The target was cilia- and flagella-associated protein 20 from Eimeriidae.

Target sequence: MLPAFQSGYISILYSVGSHPLQLWARREGGGSSITKKRDDALGTTAIELRGPVPACHICCPPDPEKALGVTLPVIVLLVKNLNKLFSFEVQTVDSKGVKRRFRASNFQKTARIKPYLCTMPLRMDCGWVYVHLNLADLTRKAFGTNYVQTSRVQVHANCRLKRIFFAEYPFREDQLPEELRLPIEDITS

Starting nanobody, numbered sequentially along the chain: QVQLVESGGGLVQAGDSLRLSCAASGRTSSDGMSGWFRQALGKEREFVAVILLSSGSTYYTDSVKGRFTISRDNAKNTVYLQMNSLKPEDTAVYYCARDYDGDYPLDADRDEDAYWGQGTQVTVSS

All structures and effects on binding reported here were computed, not measured in experiments.

## Round 1: R110Y

Binder R110, in CDR3, formed a salt bridge with target E89 while lying near the like-charged target R101. What R110Y produced was weaker predicted binding, and the starting design remained the parent. The variant could not be placed reliably on the target, so its contacts were unknown. Losing the charge pairing with E89 was a plausible cause.

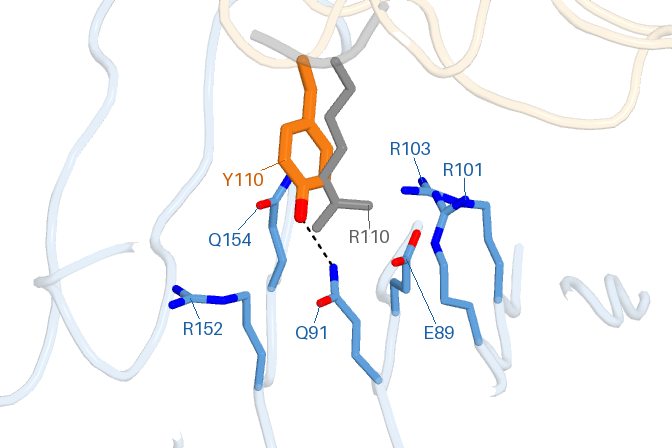
R110Y near target E89, R101 and R103, with the old side chain in gray, the new one in orange and target residues in blue. Dashes in these pictures mark polar contacts in a single prediction; the text follows the consensus of the predictions, so the two can differ.

## Round 2: Y100G

Binder Y100, in CDR3, only grazed target K114. Set against the parent, the predicted affinity of Y100G came out about even, and the mutation was not kept. Glycine made no consistent target contact, and binder M33 lost its packing against target P54. The aromatic ring apparently contributed little.

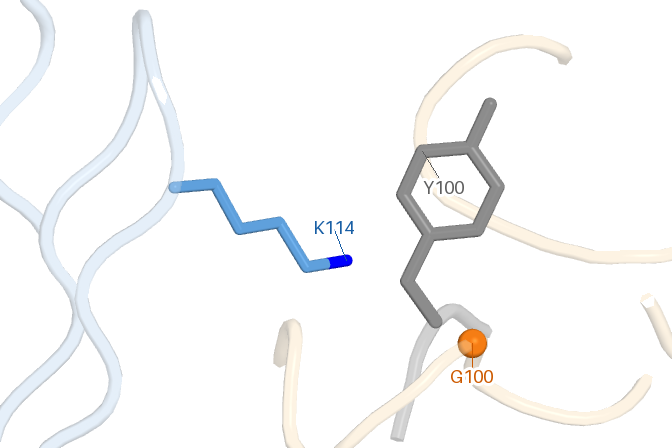
Y100G shown with target K114.

## Round 3: S29Y

Binder S29, in CDR1, made marginal contact with target R112. With S29Y, the binder was expected to bind much as before, so the parent stood. The tyrosine found no lasting partner, suggesting that its bulk went unused. Elsewhere, binder D103 gained contact with target L117 but lost its backbone hydrogen bond to target R103, and binder V50 lost contact with target P54.

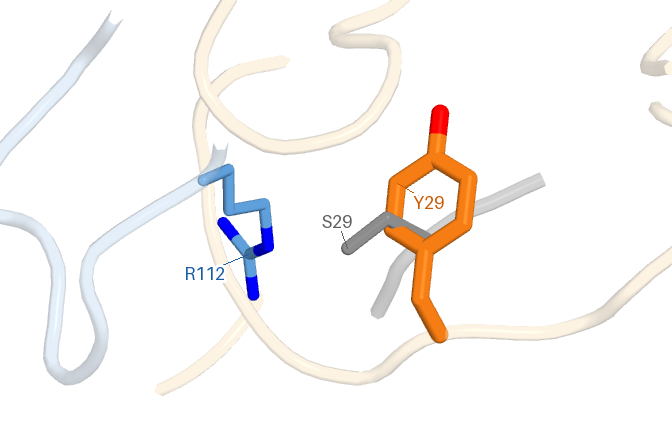
S29Y shown with target R112.

## Round 4: Y59Q

Binder Y59, in CDR2, rested against target P52 and L85. Introducing Y59Q greatly raised the predicted affinity, and the variant became the parent. Glutamine kept the P52 contact and added a hydrogen bond to the backbone of target V53. Binder L52 and D101 also gained contacts with target F107 and K114, respectively. The flexible amide probably satisfied a backbone group that the rigid ring could not.

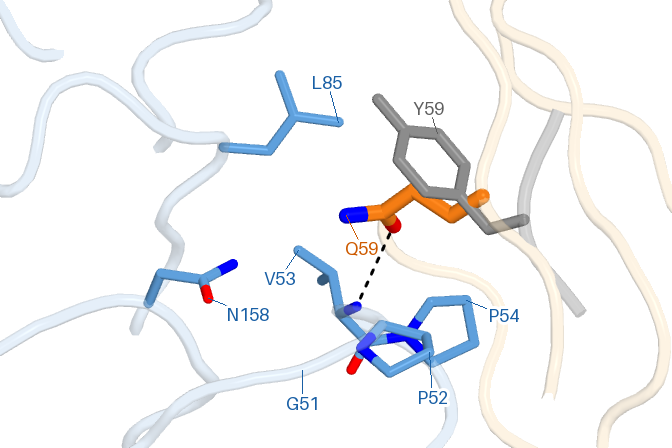
Y59Q shown with target P52, V53, P54 and L85.

## Round 5: G102E

Binder G102, in CDR3, lightly touched target Q108 and R112. Predicted affinity for G102E stayed about the same, and it was not carried forward. Glutamate formed a salt bridge with target R112, a hydrogen bond to target T110 and a backbone hydrogen bond to target T119. These gains may have been offset as binder D101 and D103 lost packing against target K114 and T119.

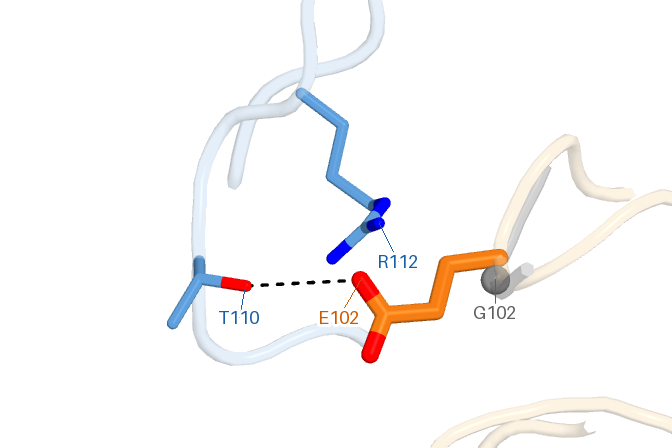
G102E shown with target T110 and R112.

## Round 6: G102Y

G102Y replaced the same glycine at the edge of target Q108 and R112. The modelled binder held the target about as firmly, and glycine was retained. Tyrosine lay against target F107 and Q108 and hydrogen-bonded with target R103 and the F107 backbone. Binder D99 gained a salt bridge with target R103, but binder D101 lost its backbone hydrogen bond to target R112. Both substitutions here seemed to trade contacts without net benefit.

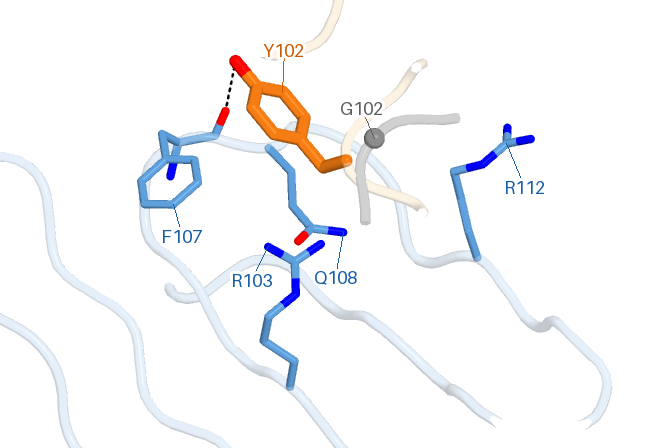
G102Y shown with target R103, F107, Q108 and R112.

## Round 7: D31Q

Binder D31, in CDR1, formed a salt bridge with target R112 in the current parent. D31Q produced essentially unaltered predicted binding and was set aside. The neutral glutamine only brushed target K109 and R112. The salt bridge thus appeared dispensable, as charge pairs exposed to water often are.

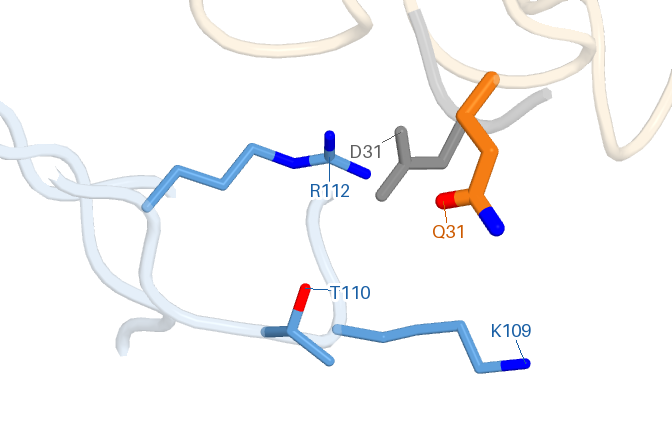
D31Q shown with target K109, T110 and R112.

## Round 8: L106F

Binder L106, in CDR3, made slight contact with target P54. The computed affinity of L106F was roughly level with that of the parent, which was retained. Phenylalanine touched P54 just as lightly, so the larger ring apparently found no additional surface to bury. Binder D101 lost a salt bridge with target K114, and binder D103 lost contact with target T119.

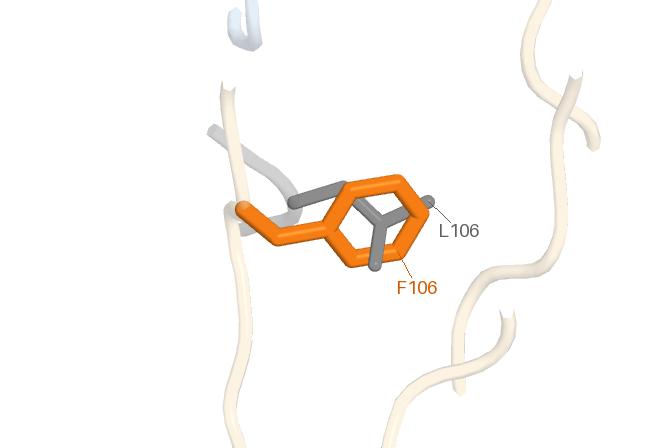
Close-up of L106F, with no target residue near enough to be drawn.

## Round 9: S29G

In the current parent, binder S29 hydrogen-bonded to target R112. With S29G, the binder was predicted to bind about as avidly, and the parent was unchanged. Glycine had no persistent contact, and binder D101 and D103 lost packing against target K114 and T119. Together with S29Y, this suggested that little depended on the side chain at position 29.

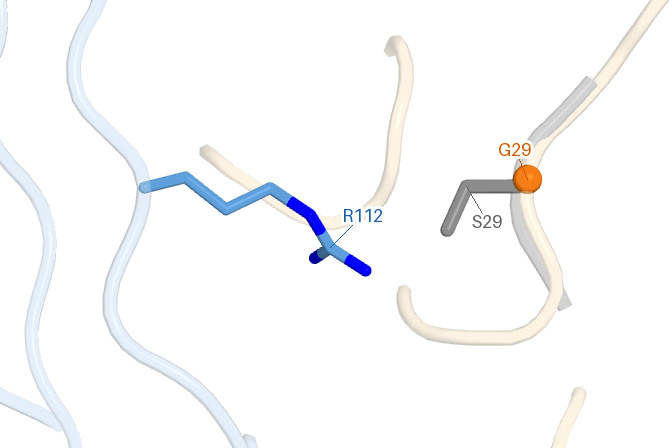
S29G shown with target R112.

## Round 10: D107R

Binder D107, in CDR3, hydrogen-bonded to target Q154. Introducing D107R left the predicted affinity about where it was, and aspartate was kept. Arginine preserved the bond to Q154 and lay against target H57 and H156. Because a glutamine amide can both donate and accept hydrogen bonds, Q154 could plausibly partner either charge.

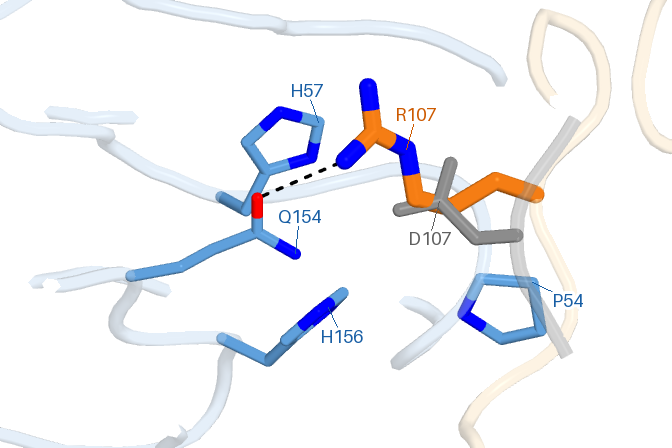
D107R shown with target H57, Q154 and H156.

## Round 11: A108I

Binder A108, in CDR3, was in only glancing contact with target R27 and P54. Predicted affinity for A108I rose sharply, and Y59Q/A108I became the parent. Isoleucine nestled against R27, and its backbone hydrogen-bonded to that of P54. Binder D107 gained contact with target H156, while binder D109 gained packing and a hydrogen bond with target H57. The branched hydrophobic side chain probably filled space left by alanine and seated this stretch of the loop more closely.

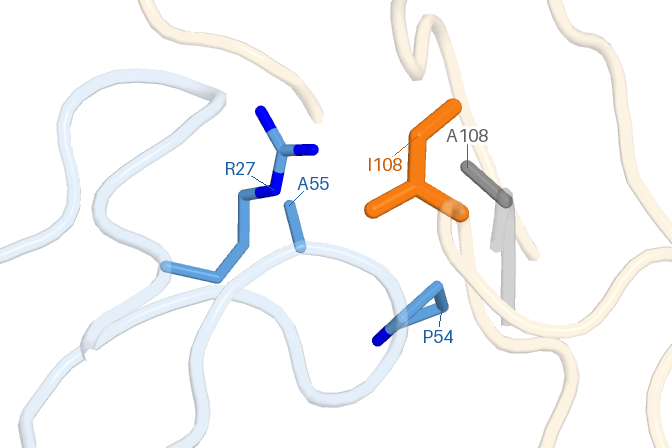
A108I shown with target R27, P54 and A55.

## Round 12: Q59Y

Binder Q59 contacted target P52 and hydrogen-bonded to the backbone of target V53; Q59Y restored the original residue. The modelled binder held the target far less firmly, so glutamine stayed. Tyrosine lay against target L85 but made neither of glutamine's interactions. Binder D62 also lost its contacts with target G30 and G31, although binder T61 gained a hydrogen bond to the G30 backbone. The reversal supported the inferred value of the V53 bond, now in the presence of A108I.

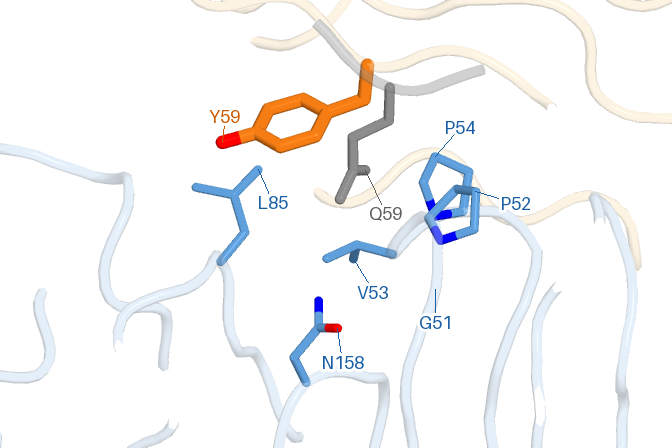
Q59Y shown with target P52, V53, P54 and L85.

## Round 13: D113L

Binder D113, in CDR3, formed a salt bridge with target R101. D113L yielded little change in predicted binding and was not adopted. Leucine only skimmed R101, while binder Y104 gained contact with target E89. Either the salt bridge contributed little or the new packing compensated for it.

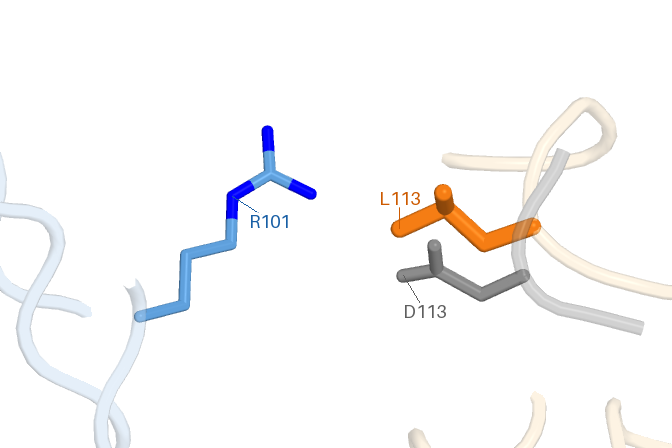
D113L shown with target R101.

## Round 14: P105G

Binder P105, in CDR3, sat against target V53, R103, F107 and H156. Compared with the parent, P105G came out ahead in predicted affinity, and Y59Q/P105G/A108I became the new parent. Glycine kept only a faint contact with target R103, so local packing did not explain the gain. Binder Y100 acquired a backbone hydrogen bond to target K114, and binder Q59 reached target L85. Removing proline's backbone constraint may have let the loop settle more favorably.

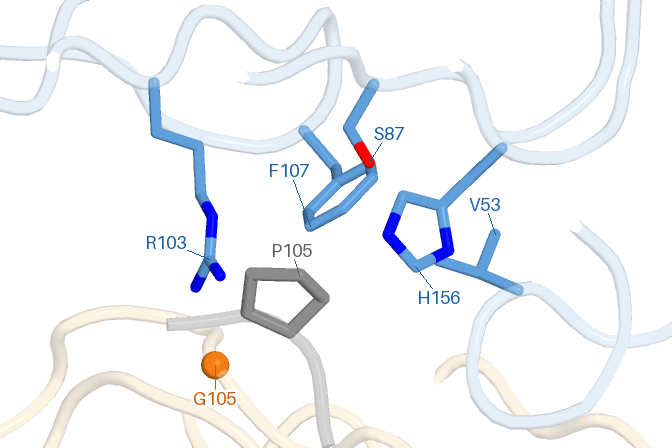
P105G shown with target V53, R103, F107 and H156.

## Round 15: L52H

Binder L52, in CDR2, lay against target L85 and F107. With L52H, the binder was expected to bind less avidly, and the mutation was dropped. Histidine lost L85 and scarcely reached F107. Binder Q59 also lost contact with target L85, and binder D62 and Y100 lost backbone hydrogen bonds to target G30 and K114. The polar ring was probably a poor match for this hydrophobic patch.

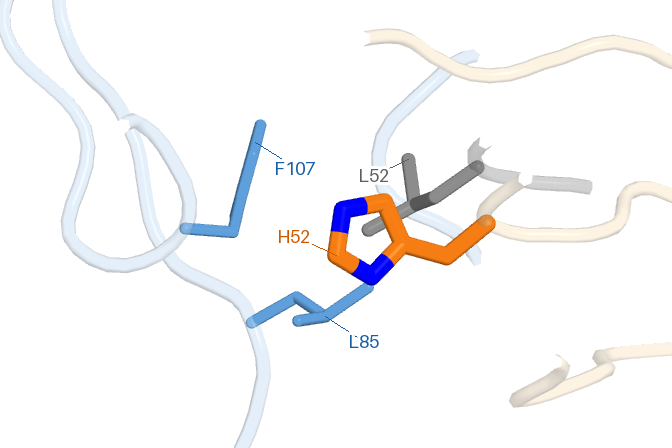
L52H shown with target L85 and F107.

## Round 16: L52I

L52I replaced the same leucine facing target L85 and F107. Introducing it roughly preserved the predicted affinity, and the parent was retained. Isoleucine maintained both contacts; binder Q59 gained a hydrogen bond to the target G51 backbone, while binder M33 lost contact with target V53. Taken with L52H, this suggested that aliphatic character mattered more than exact branching.

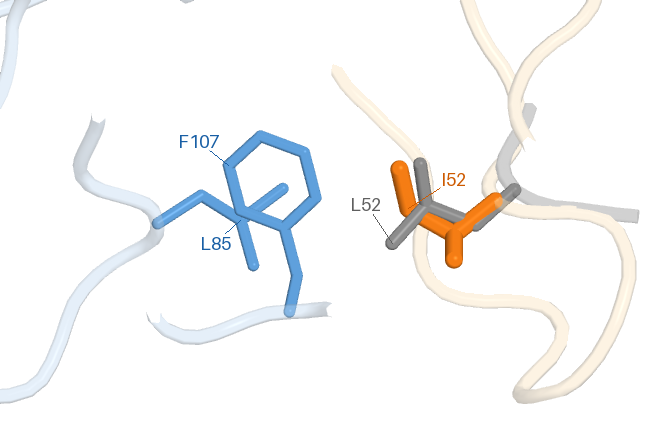
L52I shown with target L85 and F107.

## Round 17: G105T

Binder G105 made only faint contact with target R103. Predicted affinity for G105T was about unchanged, so glycine remained. Threonine pressed against target R103, but binder Y100 and D103 lost their backbone hydrogen bonds to target K114 and R103. Since threonine was tolerated, the earlier gain probably reflected removal of proline more than a need for glycine.

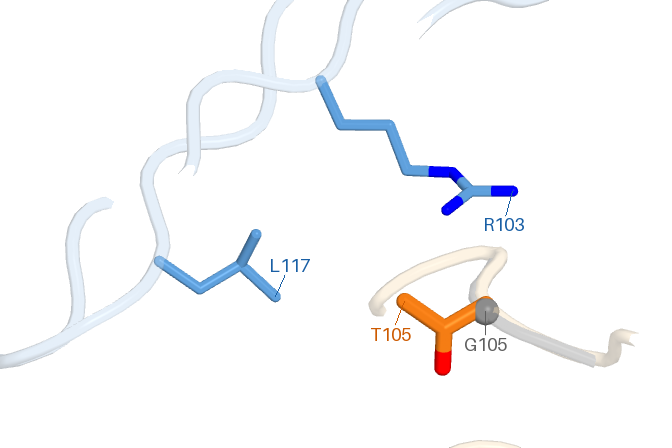
G105T shown with target R103 and L117.

## Round 18: V50I

Binder V50, in CDR2, rested on target P54. With V50I, the modelled binder held the target about as firmly, and valine was kept. Isoleucine made the same contact, and its extra methylene apparently added nothing useful.

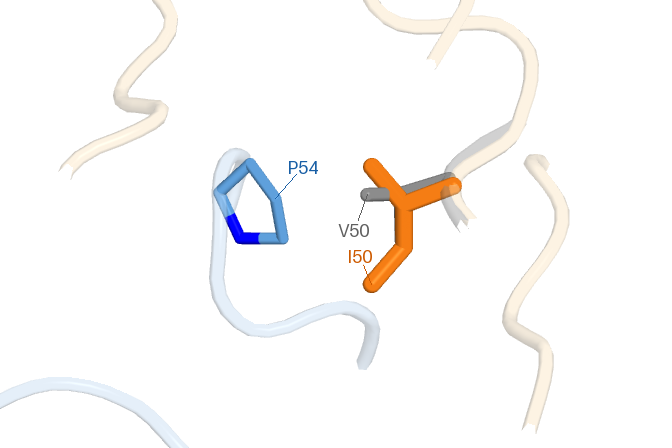
V50I shown with target P54.

## Final design and target preferences

The best design was Y59Q/P105G/A108I, with a confidently modelled interface and far stronger predicted binding than the starting nanobody.

Final sequence: QVQLVESGGGLVQAGDSLRLSCAASGRTSSDGMSGWFRQALGKEREFVAVILLSSGSTQYTDSVKGRFTISRDNAKNTVYLQMNSLKPEDTAVYYCARDYDGDYGLDIDRDEDAYWGQGTQVTVSS

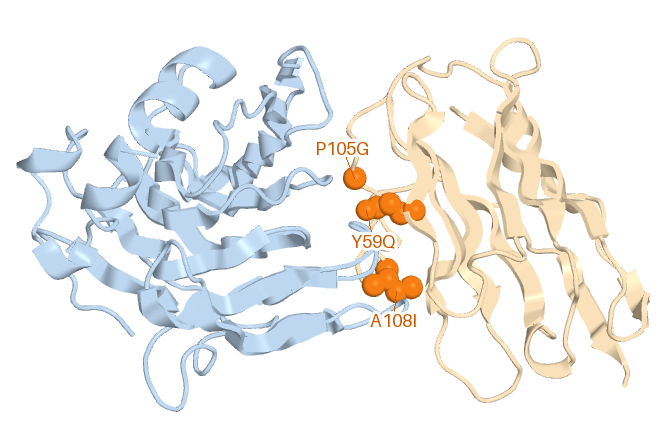
The final complex, with the target in pale blue, the binder in pale orange and side chains that differ from the start as orange spheres.

The predictions favored close engagement of the target's P52–A55 loop, including its backbone. The largest gains came from glutamine at binder position 59, hydrogen-bonding to target V53, and isoleucine at 108, lying against target R27 with its backbone bonded to target P54. Binder F47 and V50 supplied hydrophobic cover for the same loop, with isoleucine equally acceptable at 50. Binder position 52 favored leucine or isoleucine against target L85 and F107, and position 105 favored glycine over proline, with threonine tolerated in glycine's place.

Among the charge pairs tested, only replacement of binder R110, the partner of target E89, carried a predicted cost. Binder D103 and D109 paired with target K114 and R27 but were never varied. The substitutions tried at binder positions 29, 31, 100, 102, 106, 107 and 113 made little difference, even when they added contacts. The residues the predictions advised against were tyrosine at binder position 59 or 110, histidine at 52, proline at 105 and, relative to isoleucine, alanine at 108.